Substitutions in a minibinder against a DUF4357 protein

The target is a DUF4357 domain-containing protein from Succinivibrionaceae.

Target sequence: MSRDDKVSFIVDSNGRKTHAVIPMDAYQEILNLQTILKSSFELDEKETYYFSVKGVNASGFPVGKRSTPSFMLNKGSMISPKCANSLRQQVVDIRNVLIENGTMSYDSKLNCYILNESYMTTSPSFAASLVAGNNRSGLDVWTTKDGYSLKDSGYGPHGKEEQF

Starting binder sequence: MKKIFEQELPEYVFRNKKGDWRFRIKLKIFENKDGSLIIALRVPVKVGDKEGLQIFEFDVPADEDPNLDLILNVQGLEVPIKFSMKRVNQ

The two are predicted to dock like this:
Amino acid sequence: MSRDDKVSFIVDSNGRKTHAVIPMDAYQEILNLQTILKSSFELDEKETYYFSVKGVNASGFPVGKRSTPSFMLNKGSMISPKCANSLRQQVVDIRNVLIENGTMSYDSKLNCYILNESYMTTSPSFAASLVAGNNRSGLDVWTTKDGYSLKDSGYGPHGKEEQF
Amino acid sequence: MKKIFEQELPEYVFRNKKGDWRFRIKLKIFENKDGSLIIALRVPVKVGDKEGLQIFEFDVPADEDPNLDLILNVQGLEVPIKFSMKRVNQ
């Protein structure tokens, strides 16, 4: 396939190229690439997922590949005020930075942190663990308003342990 | 831990079929009680028309200067990061 050799140009009266003329199969490949790039940038975010635990409520949506999604926590989500001793260090480290950075603030009336900006986490399990203050399986705990989990909705590796 | 340094990195411009996306990464350095540092890169992210934040962390041992020369993967985008400095006084 040598479509590079078949490009022609339309030029103006000054000799400047104004249009390229390419074969239709090359044009279709460009459109397909645009679709692939759009998919990697714009994800289906129309379905919100919710998680409630120990008096905190959070919401968010999956981002990226369905088998290994990232998870965006929505602004306004509540975050547990305390961490279990067993919480993964990666989550503890991010929690501390979010506090020091002002990305989440303690609310004494609610006895929890409130997320001041939407925050992209590496996985639904990371997001759930951050919210709960203890390690959680994100594919099971994030549910739609109708009660369907991320797993029910087809996210995660089929028949294998979810990625953290 | 306490913040000891912050700086906005130069603007990054990503061009795709829908146009340009421009953003600035904010670099912050926090010092732990043992003298080690954490470099935090605060990266704006965008999903459709929703905007959010992603933070990347890098540990610096107490006896080393901060030095980053790497490529971040932000939602499939390769974002080059180059930063170095001598240790900040106390």

All structures and outcomes described here are computed predictions, and none has been tested by experiment.

1. As a variant of the starting design, our first reference, V47R+G52W is predicted to be a far weaker binder. In the reference, binder V47 lies against target L43, F61 and V63, while binder G52 only grazes target M72 and S118. The candidate has no reliable bound arrangement. A charge in a hydrophobic patch or a large ring in place of glycine could each be responsible, and neither substitution is kept.

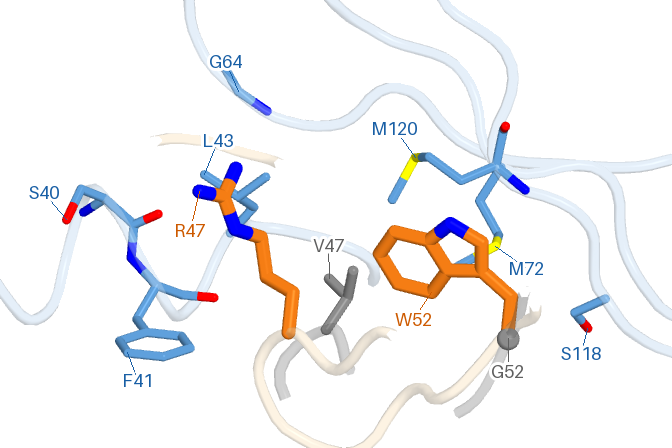
V47R+G52W near target L43, M72, S118 and M120, with old side chains in gray, new ones in orange and target residues in blue. Only one of the repeated predictions is pictured each time, with dashes for its possible hydrogen bonds; the text follows the consensus of the predictions, so the two can differ.

2. The predicted affinity of the L53R variant, set against the reference, comes out far behind. Binder L53, on strand 6, rests against target T103 and Y119, and its backbone hydrogen-bonds to those of target S118 and M120. With arginine, the binder cannot be placed with confidence. A long, charged side chain probably suits this close packing poorly, so leucine stays.

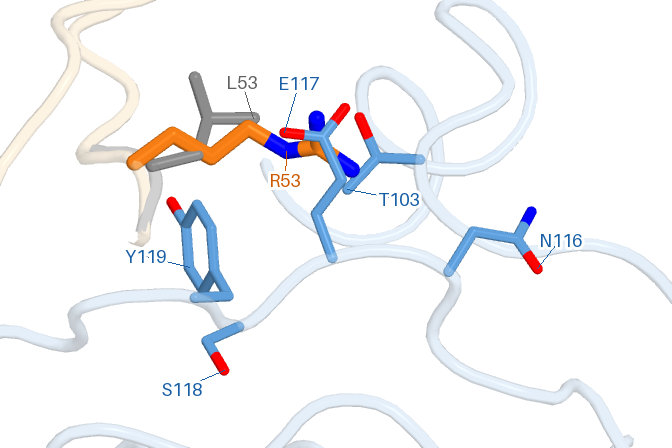
L53R beside target T103, E117, S118 and Y119.

3. If F14L is made, binding to the target is likely to be comparable. Either side chain reaches from binder strand 2 to target F41, suggesting that this contact needs no aromatic partner. The binder moves, and its L53 loses contact with target Y119. The reference is unchanged.

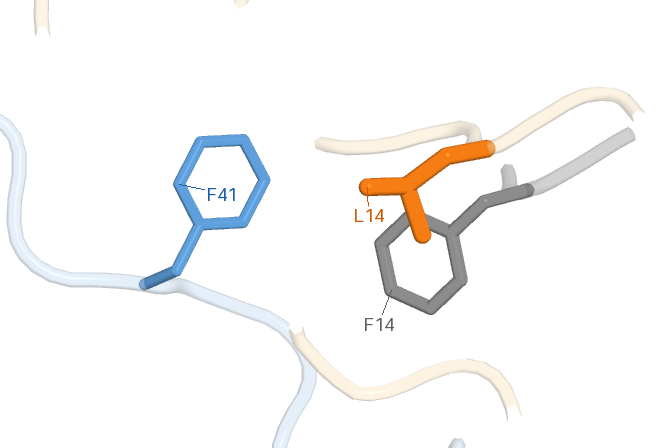
F14L beside target F41.

4. For F30Y+L53I, predicted binding is higher. Binder Y30, on strand 4, meets target E100 as phenylalanine does, and binder I53 preserves leucine's packing and backbone hydrogen bonds. The binder shifts, losing the hydrogen bond from its K28 to target N101. These contacts do not explain the gain, and neither substitution can be credited alone. Both pass into the new reference.

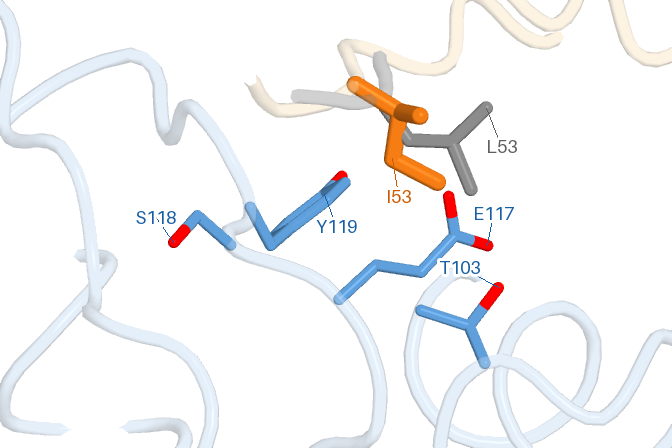
L53I beside target T103, E117, S118 and Y119.

5. As a variant of the reference, I53M is predicted to be about as effective a binder. Methionine retains the contacts with target T103 and Y119 and the backbone pairing, and also reaches target E117. The site appears to accept several nonaromatic hydrophobic shapes, with no evident reward for extra reach. Isoleucine stays.

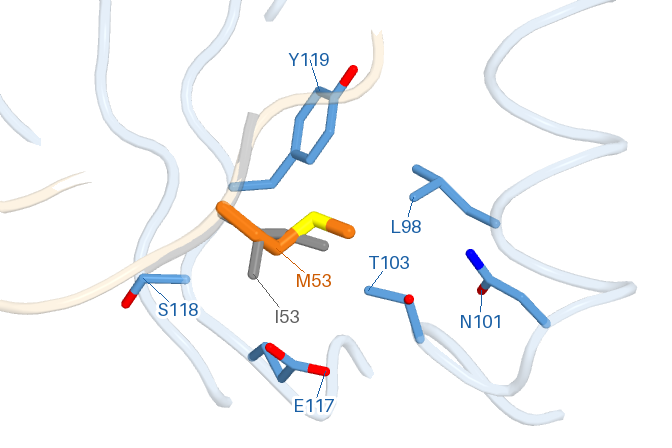
I53M among target L98, N101, T103, E117 and Y119.

6. The modelled affinity of the V47I variant comes out roughly even with the reference. On binder strand 5, valine now touches target F61 and V63; the larger isoleucine adds target L43, D44, E45 and M120. Binder V74 also meets target L37 as the complex adjusts. Broader contact need not mean tighter predicted binding, and valine is retained.

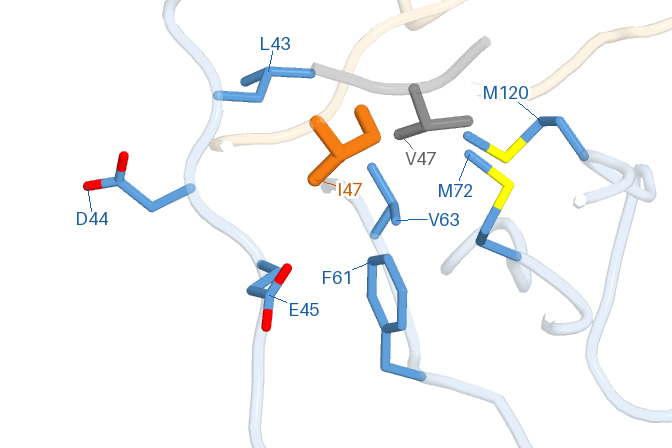
V47I among target L43, D44, E45, F61, V63 and M120.

7. If N16S+E51M is made, binding is likely to be much poorer. In the reference, binder N16 on strand 2 has no persistent target contact, and binder E51 on strand 6 merely brushes target S118. The candidate yields no dependable complex, which these sparse contacts do not explain. Both substitutions are dropped.

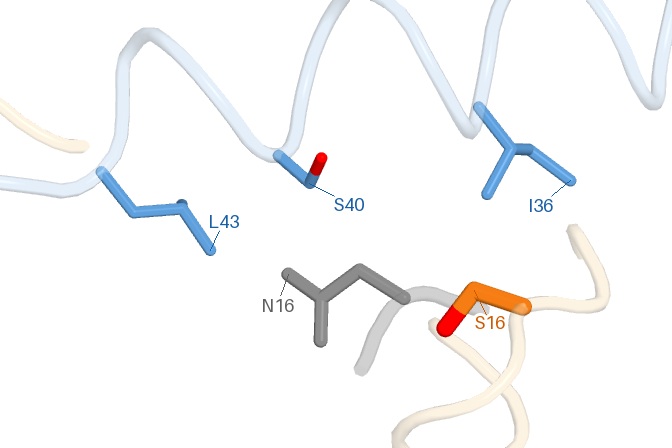
N16S with target I36, S40 and L43.

8. For E31K+I53Y, computed binding is far lower. Binder E31, on strand 4, makes no lasting contact, whereas binder I53 sits against target T103 and Y119. Tyrosine's rigid ring may fit badly where leucine, isoleucine and methionine are accepted. However, the candidate's placement is uncertain and the charge reversal may also matter. The reference stands.

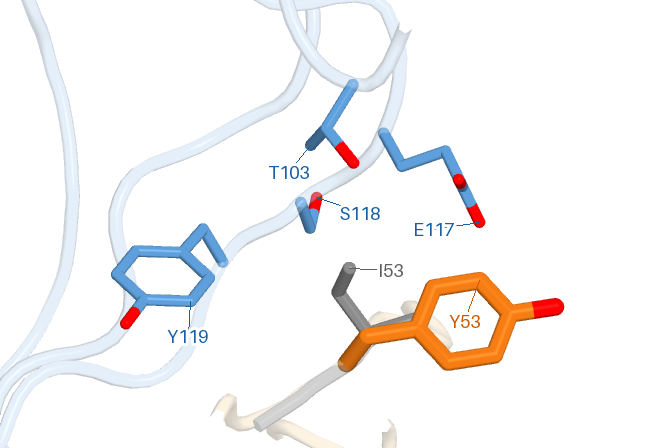
I53Y beside target T103, E117, S118 and Y119.

9. As a variant of the reference, G52L+G76Q is expected to be a much weaker binder. Binder G52 lightly touches target M72 and S118, while binder G76 lies in a loop without steady contact. No convincing complex emerges, and neither substitution is kept. Together with candidate 1, this suggests little room at position 52, although neither candidate isolates it. The loop may also need glycine's backbone freedom.

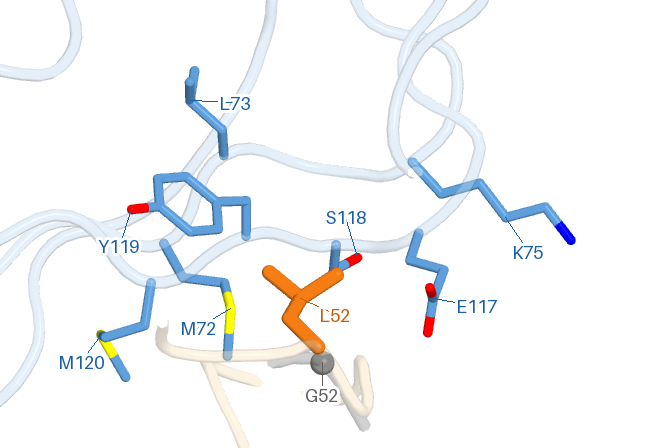
G52L near target M72, S118, Y119 and M120.

10. The predicted affinity of the K28Q variant, set against the reference, comes out ahead. This strand 4 substitution removes a positive charge while staying polar, and both side chains only skim target N101. As the binder repositions, its I38 meets target D93 and its K50 hydrogen-bonds to target N74, so the benefit may be indirect. This candidate becomes the reference.

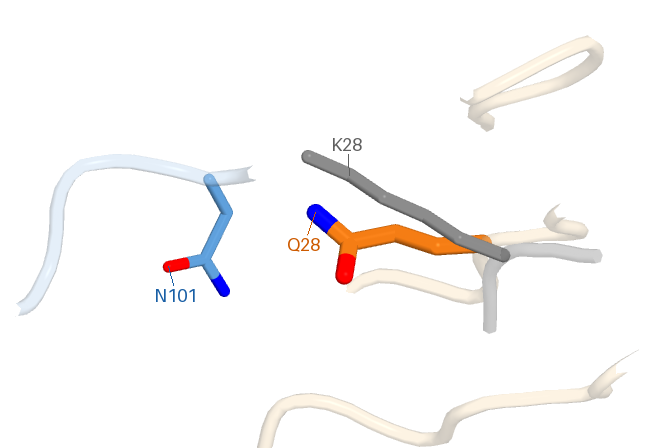
K28Q beside target N101.

11. If Y12Q+K50R is made, binding is likely to be similar. Binder position 12, on strand 2, has no regular target partner in either form. On strand 6, binder K50 lies against target E45 and F61 and hydrogen-bonds to target N74; arginine keeps the charge but only the F61 contact. Binder K46, G48 and I55 also lose interactions with target F41, L43 and V97, respectively. Why these losses cost so little is unclear. The reference remains.

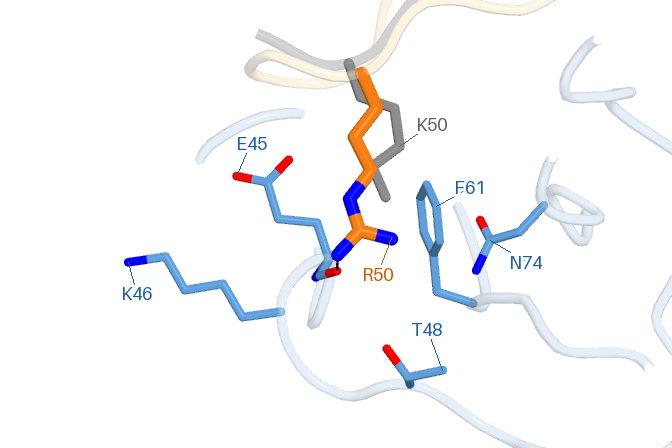
K50R near target E45, F61 and N74.

12. For I29L+K50R, predicted binding is essentially steady. Binder position 29, on strand 4, makes no consistent target contact before or after, and arginine again retains only target F61. Binder V47 and G48 lose their interactions with target L43, and binder I55 leaves target V97. The two K50R candidates suggest that lysine's hydrogen bond is dispensable. Neither substitution is carried forward.

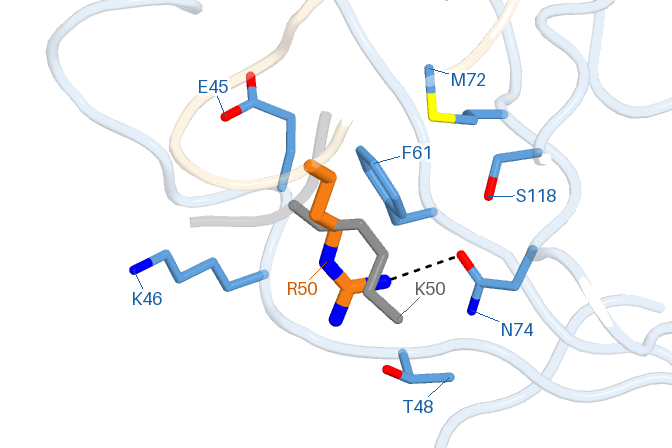
K50R near target E45, F61, M72 and N74.

13. As a variant of the reference, F14A is predicted to be a stronger binder. Alanine still touches target F41, but the binder resettles: its F56 and L72 reach target L37, and its D59 meets target S2. Binder I55 gives up its contact with target V97 and a backbone hydrogen bond to target Y119. Leucine makes little difference in an earlier background, so a much smaller side chain may be what permits the new hydrophobic packing. F14A joins the reference.

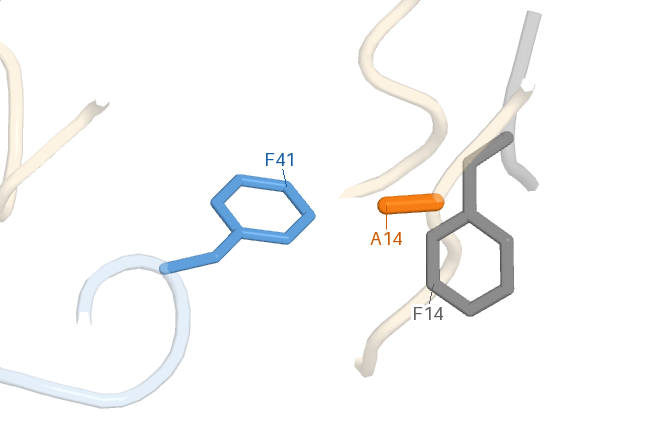
F14A beside target F41.

14. The computed affinity of the L41K+I53Y variant falls far behind that of the reference. Binder L41, on strand 5, has no stable target contact, while binder I53 again lies against target T103 and Y119. The candidate has no trustworthy bound position. This repeat strengthens the suspicion against tyrosine at position 53, although lysine could separately disturb the binder's fold. Both are discarded.

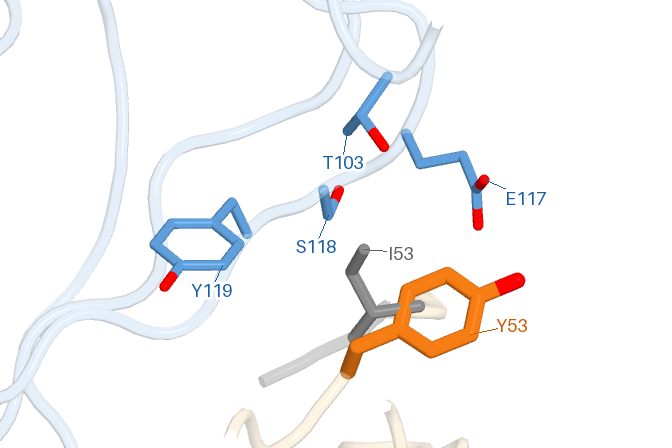
I53Y with target T103, E117, S118 and Y119.

15. If Y30F+Q75G is made, binding is likely to be better. The restored binder F30 keeps tyrosine's contacts with target V97 and E100 and adds target N101. In a binder loop, Q75 hydrogen-bonds to target L37, K38, S40 and F41, whereas glycine only grazes that stretch. Binder Q28 gains a hydrogen bond to target N101 and binder V47 reaches target D44, while binder I38 leaves target D93 and binder K46 loses backbone hydrogen bonds to target S40 and F41. A closer fit around target N101 or a more relaxed loop may outweigh the losses, but the two effects cannot be separated. Both substitutions are kept.

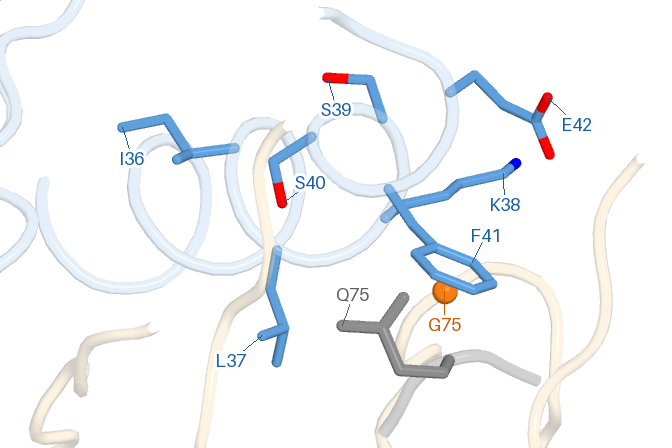
Q75G beside target L37, K38, S40 and F41.

Candidate 15 is the best design overall. It differs from the start by F14A+K28Q+L53I+Q75G and is predicted to bind far better.

Final binder sequence: MKKIFEQELPEYVARNKKGDWRFRIKLQIFENKDGSLIIALRVPVKVGDKEGIQIFEFDVPADEDPNLDLILNVGGLEVPIKFSMKRVNQ

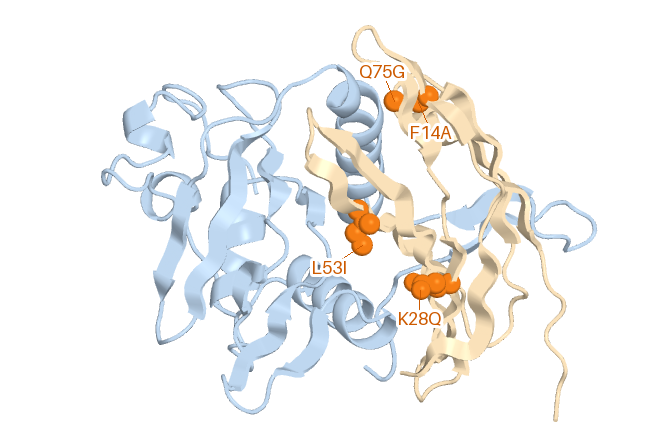
The whole final complex, with the target in pale blue, the binder in pale orange and side chains that differ from the start as orange spheres.

The predictions favor a binder whose strands 5 and 6 combine hydrophobic packing with backbone pairing to target S118 and M120. Binder position 53 suits isoleucine, leucine or methionine against target T103 and Y119, and position 47 suits valine or isoleucine against target L43, F61 and V63. In the final model, binder I55 extends this surface to target I94 and V97, while binder V43, F56 and V74 cover target L37.

Around that core, the predictions favor a small alanine at binder position 14 beside target F41, a neutral glutamine at 28 beside target N101, and phenylalanine at 30 together with glycine at 75. Position 50 accepts lysine or arginine. They argue most directly against arginine at 53. On the less certain evidence of paired substitutions, they also discourage tyrosine at 53, arginine at 47, bulky residues at 52 and the combination N16S+E51M.